Substitutions in a minibinder against an HTH asnC-type domain-containing protein

The target is an HTH asnC-type domain-containing protein from Pseudomonadota.

Target sequence: MNAEKPHKQALSRRVSSTPPFTYNQAMETPLDPFDRKILEFVQRDCQVNAEVIAEAVGLSASAVQRRLRRLRAEKVITAEVAIVDPQVVGQRMQFIAGIELKDNYEALPRIRAWVQKEPEVQQLFYVTGAVDLVMVILSKSVKEYDALSARLMAEVPQVIRMTTNVVIDAMKSDLYVPVDE

Starting minibinder: GVSVRAEVIPVDGKEPTPKQQEILAELKAGFAESRADQFKEALARGEKPKLRIAEFDLVVLGRSFKLIIEVEPEN

Backbone model:
């Protein structure tokens, strides 16, 4: 859920060529080829019958279910959720905001806490580049987006600039993760 | 009532393209309405705001614009 460290401040303090961010995860059990194939199936349809997977990958249904339980327990599968069409539920607009901060050390904990309370914010990224953060928002209207931006500016005074992009076409919004070696 | 003024200023000083004008007009109307409503709500609560100015940085089809909205009481 939470990012482990704000790497952007470390980069601003350094003159070295150290890479800006490396995401490291220690896994207790390495994924084998069967695990990877199971992950391919469940990422396309998390309600797929274990028997269907078993036949496709050459395992028993009970073996597939044991592997799924382990993959969930080890947080390789982090969530199983429905994906809703935003337009059907009235969230017709999507915004991508670039956020420039002063004093990132003080600002980042505040905005991290603030964003957890804001369901309209789909994603918030601390990035390398011209802005400090990129925020993805679903909204019913410009009015609702403005209200959100006003709450952010009131709660995080370190926000010095917020640049708004309106999404014209969400050409691909895919959560699939390639699992092949 | 309230009086609302809204202005879109291209950062590079060049006129917007017709497609940019279409998008900017929608954003301008939405932000202006939002800020006017916020001002009216403050008046309804018994507050007495005199002038509120909001500035928005917008990127539309690869170009940057500033939107400035001023809201004040009518009379």
């Amino acid at each position: 859920m939470n990012a482990e460290k704000p790497h952007k401040q470390a980069l601003s303090r350094r003159v070295s060529s150290t890479p800006p961010f490396t995401y490291n995860q220690a896994m207790e059990t390495p994924l084998d080829p069967f695990d990877r194939k199971i992950l391919e199936f469940v990422q396309r349809d998390c309600q797929v019958n274990a028997e269907v997977i078993a036949e496709a990958v050459g395992l028993s249904a009970s073996a597939v279910q044991r592997r799924l339980r382990r993959l969930r327990a080890e947080k390789v599968i982090t969530a199983e959720v429905a994906i809703v069409d935003p337009q059907v539920v009235g969230q017709r607009m999507q915004f991508i905001a670039g956020i420039e901060l002063k004093d990132n050390y003080e600002a980042l904990p505040r905005i991290r806490a603030w964003v957890q309370k804001e369901p309209e914010v789909q994603q918030l990224f601390y990035v390398t580049g011209a802005v400090d953060l990129v925020m993805v928002i679903l909204s019913k209207s410009v009015k609702e987006y403005d209200a959100l931006s006003a709450r952010l500016m009131a709660e995080v005074p370190q926000v010095i600039r917020m640049t708004t992009n309106v999404v014209i076409d969400a050409m691909k919004s895919d959560l699939y993760v390639p699992v092949d070696e | 009532g309230v009086s609302v003024r809204a202005e879109v200023i291209p950062v590079d000083g060049k006129e917007p393209t017709p497609k940019q004008q279409e998008i900017l007009a929608e954003l301008k109307a939405g932000f202006a309405e939002s800020r006017a409503d916020q001002f009216k709500e403050a008046l309804a609560r018994g507050e007495k705001p005199k002038l509120r100015i909001a500035e928005f940085d917008l990127v539309v089809l690869g170009r940057s614009f500033k939107l400035i909205i001023e809201v004040e009481p009518e009379n």

All structures and binding effects described here are computed, and it would take experiments to confirm them.

The first mutant, D57Y, leaves predicted affinity essentially unchanged. Asp57, on the binder's second strand, lies against target Arg161 and Thr163, forms a salt bridge with the arginine, and makes a backbone hydrogen bond to target Thr164. Tyrosine keeps everything but the salt bridge, and binder Val59 now touches target Asn165. The charge pair seems dispensable, perhaps because aromatic packing compensates. The starting design remains the current lead.

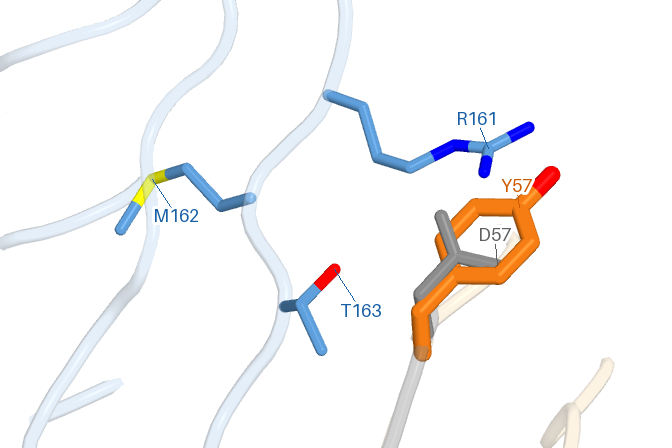
D57Y beside target Arg161, Met162 and Thr163, with the old side chain gray, the new one orange and target residues blue. Dashes in these pictures mark polar contacts in a single prediction; the text follows the consensus of the predictions, so the two can differ.

With F56E, predicted affinity falls. Phe56, on the same binder strand, rests against target Asp146. A glutamate there could bring two carboxylates together, but the mutant cannot be placed reliably on the target, so repulsion is only a plausible explanation.

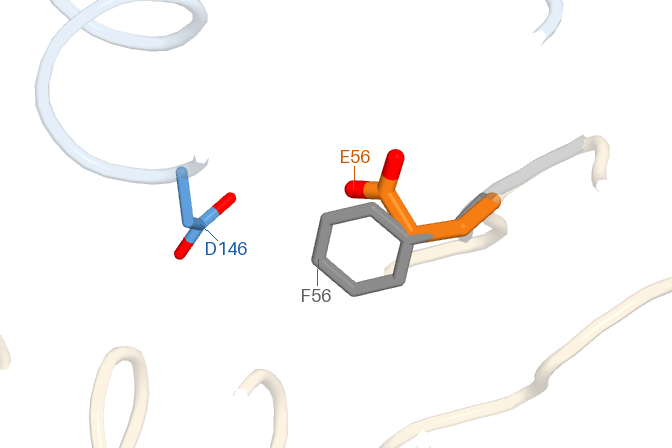
F56E and target Asp146.

L61Y makes no appreciable difference to predicted affinity and is not kept. Leu61 sits in a binder loop against target Ile168. Tyrosine preserves that contact, and binder Ile23 also reaches Ile168. This spot apparently has room for a ring without rewarding it.

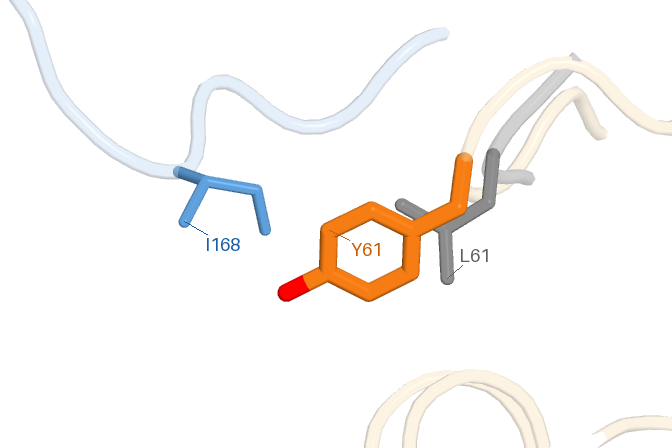
L61Y next to target Ile168.

The double mutant S34N+V59T sends predicted affinity sharply down. In the current lead, Ser34 on the first helix fits against target Lys143 and Asp146 and hydrogen bonds to the aspartate, while Val59 pairs its backbone with target Thr164. No dependable model of the mutant complex emerges, and the two substitutions cannot be judged separately.

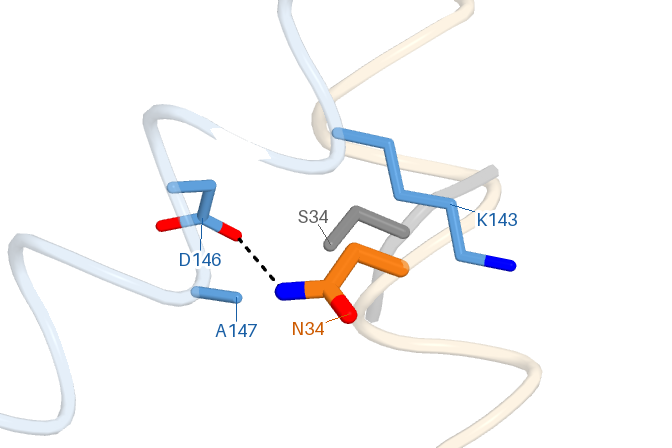
S34N with target Lys143, Asp146 and Ala147.

For E26M+D57Y, predicted affinity rises. Glu26, on the binder's first helix, has no consistent partner, whereas methionine reaches target Met93, a natural match between flexible nonpolar side chains. Binder Tyr57 again keeps the packing and backbone bond while giving up the salt bridge. Since D57Y alone is neutral, Met26 is the likelier source of the gain. This mutant becomes the current lead, carrying both substitutions.

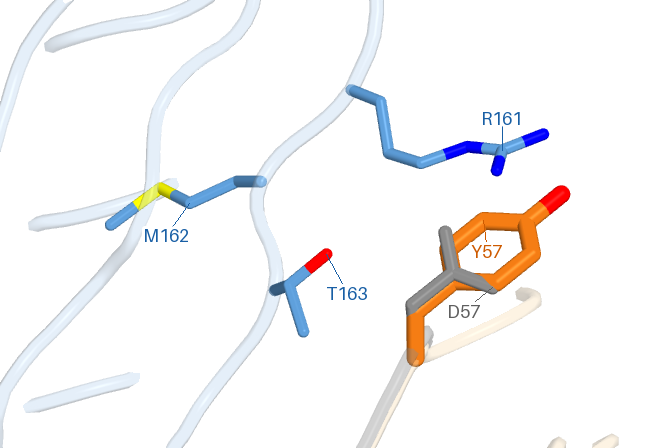
D57Y against target Arg161, Met162 and Thr163.

G30A+Y57F lowers predicted affinity. Gly30 in the binder helix only grazes target Val142 and Lys143. Alanine settles against Val142, but binder Met26 loses its contact with target Met93. On the strand, phenylalanine keeps the contacts that tyrosine makes. The added methyl group may shift how the helix sits, though the missing hydroxyl could also matter.

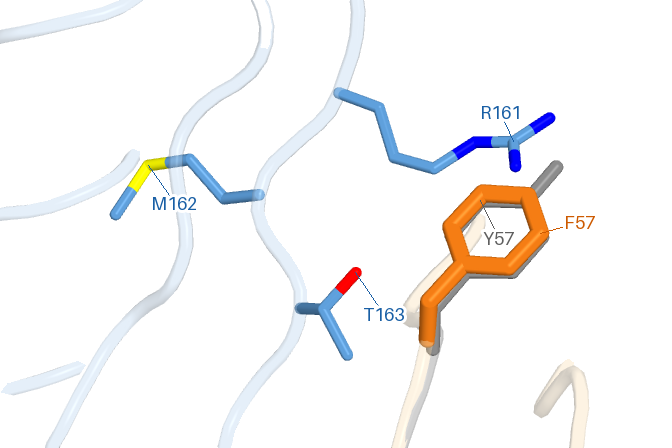
Y57F alongside target Arg161, Met162 and Thr163.

Y57P+L58P brings a large fall in predicted affinity, with no trustworthy placement of the binder. In the current lead, Tyr57 bonds to the backbone of target Thr164 and Leu58 leans on that same residue. Proline lacks an amide hydrogen and fits poorly within a β-strand, so two in succession probably disrupt the pairing between binder and target strands.

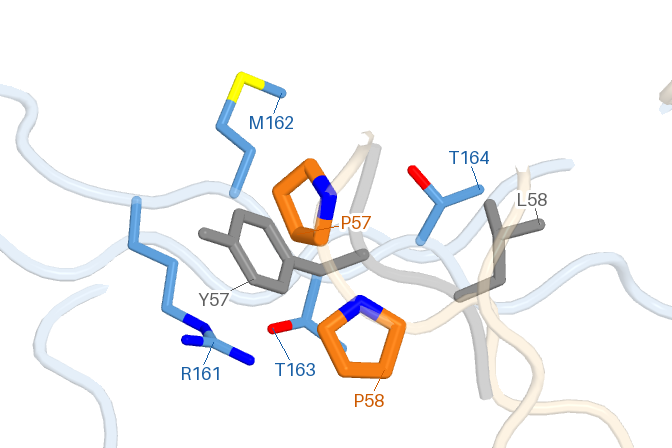
Y57P+L58P opposite target Arg161 through Thr164.

With D37E+V59T, predicted affinity drops. On the binder helix, Glu37 retains the aspartate's packing and salt bridge with target Lys143. On the strand, Thr59 keeps the backbone bond to target Thr164 and adds a hydrogen bond to target Asn165. These contacts do not explain the loss, a reminder that an extra hydrogen bond need not mean a better design.

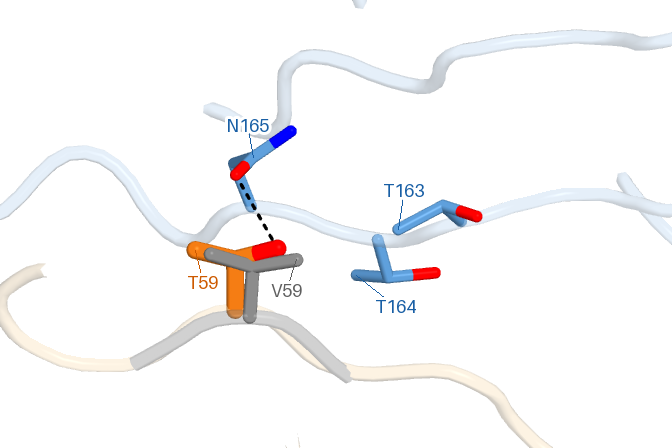
V59T near target Thr163, Thr164 and Asn165.

The mutant R35N+Y57W loses predicted affinity. Arg35 on the binder helix forms a salt bridge with target Asp146, which a short, neutral asparagine cannot reproduce. Tryptophan meanwhile adds bulk where Tyr57 lies along target Arg161 and Thr163. Either could be responsible, and the modelled complex is too uncertain to say more.

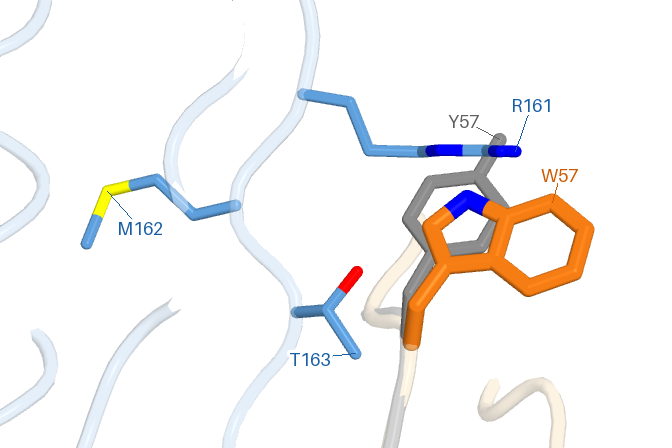
Y57W with target Arg161, Met162 and Thr163.

Y57R on its own makes predicted affinity fall. Arginine retains the contact with target Thr163 and the backbone bond to Thr164, but where tyrosine lies against target Arg161, it brings a second positive charge. Repulsion is the likely cost, consistent with this position accepting both aspartate and tyrosine.

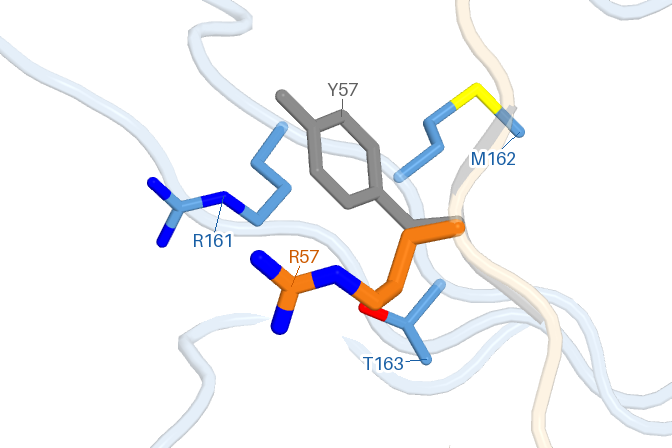
Y57R beside target Arg161, Met162 and Thr163.

For F31M+Y57D, predicted affinity declines. Met31, on the binder helix, touches the same target residues as phenylalanine: Val142, Tyr145 and Asp146. Asp57 recovers its salt bridge with target Arg161. Binder Met26 and Leu27 gain contact with target Val142, and binder Glu33 with target Lys143, while binder Leu61 leaves target Ile168. This mixture offers no clear cause, and the pair alone cannot tell us which substitution is costly.

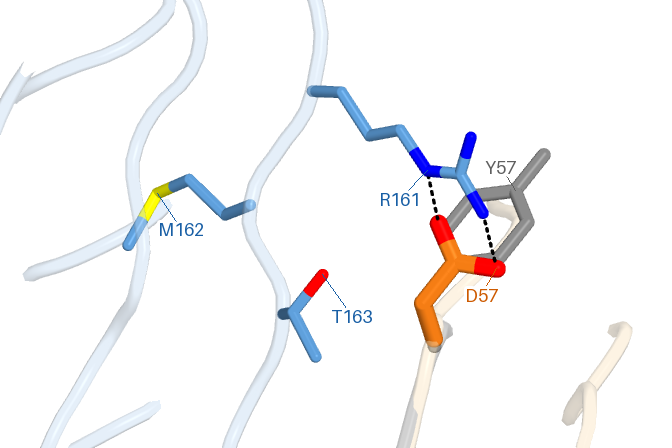
Y57D facing target Arg161, Met162 and Thr163.

I23L+S34L produces a steep fall in predicted affinity, and the binder's position becomes uncertain. In the current lead, Ile23 only brushes target Ile168, whereas Ser34 sits against target Lys143 and hydrogen bonds to Asp146. Suspicion therefore rests on Leu34, which is bulkier and cannot make that bond, although its effect is not isolated.

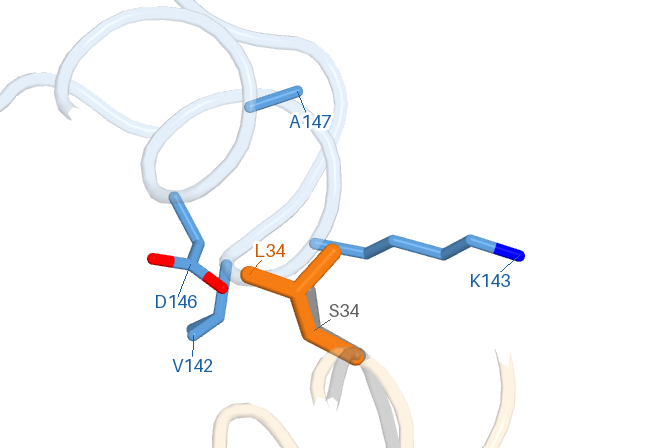
S34L, overlaid on the earlier design's pose, with target Val142, Lys143, Asp146 and Ala147.

With S34E+F56N, predicted affinity goes down. Binder Glu34 gains a salt bridge to target Lys143 and touches Ala147, but lacks serine's hydrogen bond to target Asp146. Binder Asn56 scarcely reaches that aspartate, and binder Gln38 loses its bond to it as well. New contacts from binder Leu27 to target Val142 and binder Glu33 to Lys143 apparently cannot make up for the changes around Asp146.

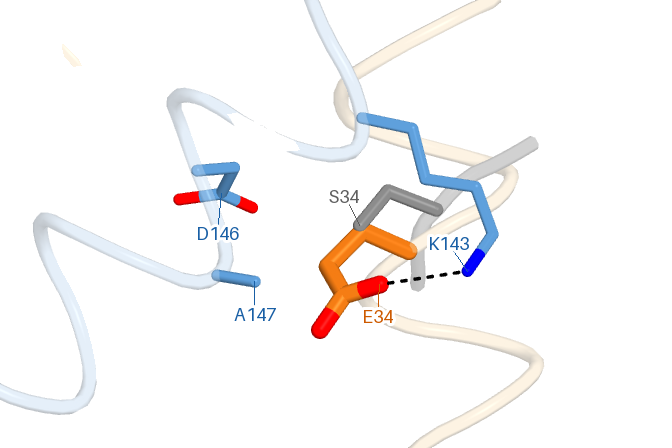
S34E among target Lys143, Asp146 and Ala147.

F56H+V59Q raises predicted affinity. Binder Gln59 keeps the backbone bond to target Thr164 and lays its longer side chain against Thr163 and Asn165, polar target neighbours that suit an amide. His56 has much less contact with target Asp146 than phenylalanine does. The added strand packing is an attractive explanation, but neither substitution is tested alone. Both pass into the current lead.

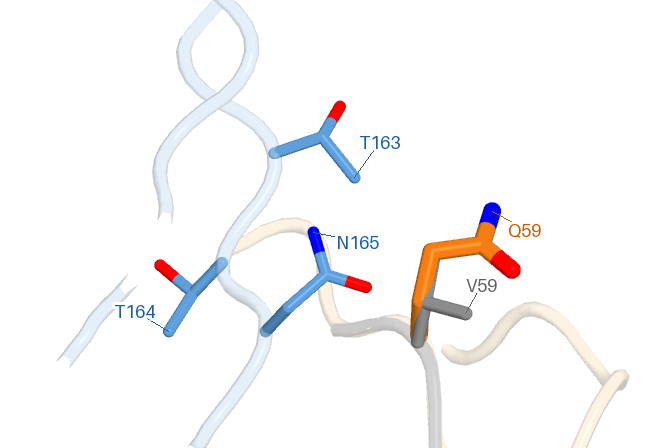
V59Q across from target Thr163, Thr164 and Asn165.

For L58V+Q59A, predicted affinity falls. Binder Val58 still touches target Thr164, and Ala59 keeps the backbone bond, but alanine is too short to reach target Thr163 and Asn165. A hydrogen bond gained between binder His56 and target Asp146 does not rescue it. This fits a useful role for Gln59, though shortening Leu58 may contribute too.

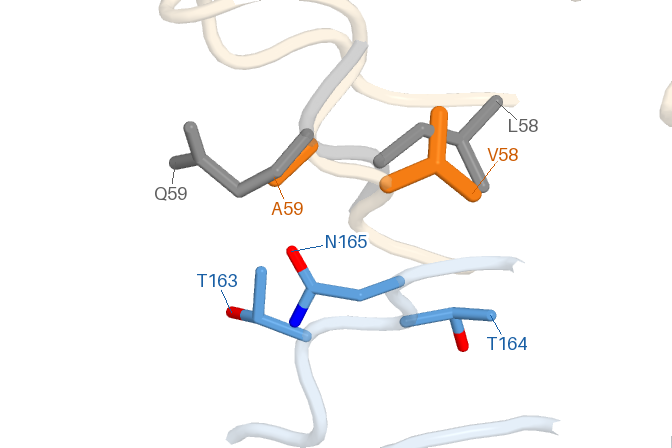
L58V+Q59A with target Thr163, Thr164 and Asn165.

F31M, this time alone, gives a large rise in predicted affinity and becomes the current lead. Methionine keeps the ring's contacts with target Val142, Tyr145 and Asp146. Binder Met26 and Leu27 now reach Val142 and binder Glu33 meets target Lys143, while binder Gln38 gives up its bond to Asp146. A slimmer, more flexible side chain may let the helix seat more closely. Those same contacts are gained in the unsuccessful F31M+Y57D, however, so the benefit seems to depend on what the strand carries at positions 56, 57 and 59.

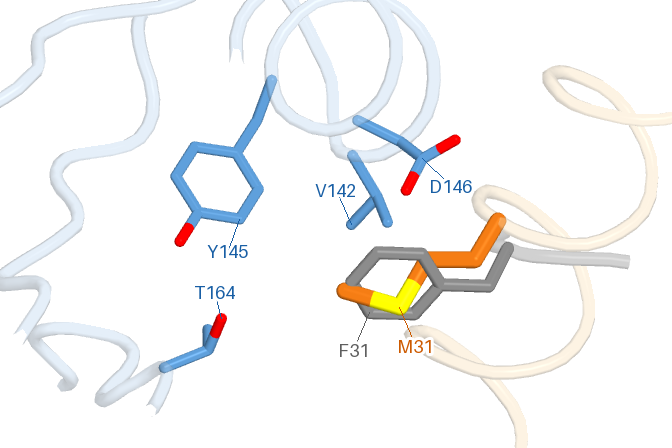
F31M amid target Val142, Tyr145, Asp146 and Thr164.

D37E holds predicted affinity about level, and the current lead keeps Asp37. Glutamate preserves the salt bridge to target Lys143 but no longer lies against it, suggesting that either acid will serve. In hindsight, this points to threonine as the liability in D37E+V59T, albeit in a different background.

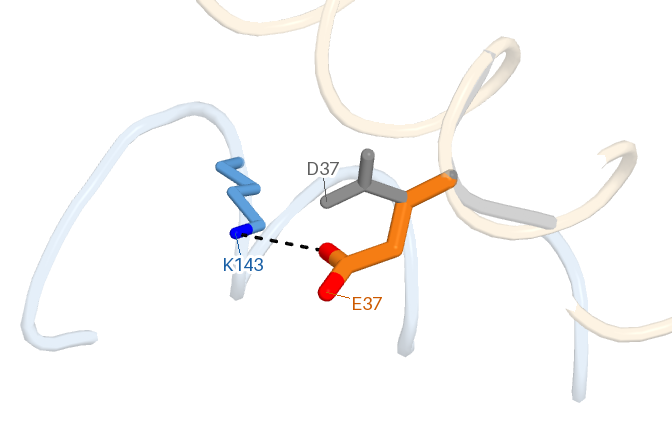
D37E and target Lys143.

With M31Y+R35Q, predicted affinity falls a long way. Binder Tyr31 touches target Val142 and Asp146 but misses Tyr145, and Gln35 offers Asp146 a hydrogen bond in place of a salt bridge. Binder Met26 also leaves Val142, binder Glu33 loses a salt bridge to target Lys143, and binder His56 loses a hydrogen bond to Asp146. A bulky ring displacing the helix and the missing positive charge could both contribute.

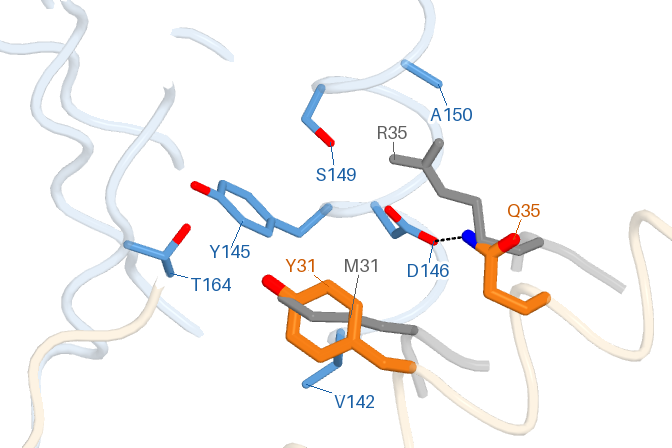
M31Y+R35Q with target Val142, Tyr145, Asp146, Ser149, Ala150 and Thr164.

The best design overall is E26M+F31M+F56H+D57Y+V59Q, with a confidently modelled interface and predicted affinity far above that of the start.

Final sequence: GVSVRAEVIPVDGKEPTPKQQEILAMLKAGMAESRADQFKEALARGEKPKLRIAEHYLQVLGRSFKLIIEVEPEN

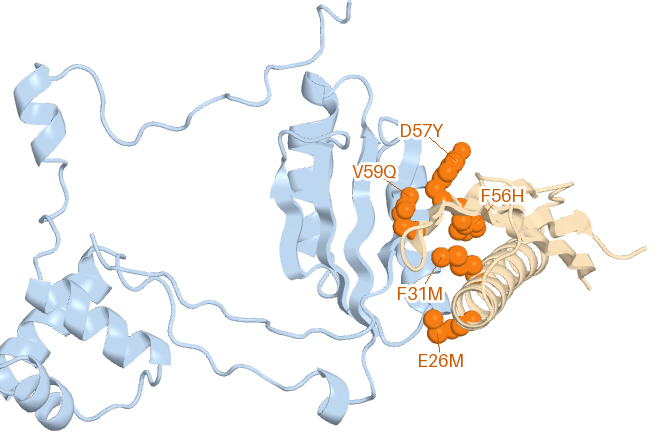
The final complex, with the target pale blue, the binder pale orange and side chains that differ from the start as orange spheres.

The predictions favor a binder that pairs a strand with the target around Thr164 and lays a helix across target Val142, Lys143 and Asp146. On that helix they favor nonpolar side chains at 26, 27 and 31 to cover target Met93, Val142, Tyr145 and Val166, with methionine preferred to phenylalanine at 31 given the final strand. Binder Ser34, Arg35 and His56 supply polar partners for target Asp146, and acids at binder positions 33 and 37 meet target Lys143. On the binder strand, the favored arrangement keeps backbone bonds at 57 and 59, with tyrosine against target Arg161, leucine at 58, and glutamine spanning target Thr163 and Asn165.

The predictions argue against glutamate at binder position 56 and arginine at 57. With less certainty, because the substitutions come in pairs, they also disfavor prolines in the strand, larger residues at 30 or 34, threonine or alanine at 59, and loss of the positive charge at 35.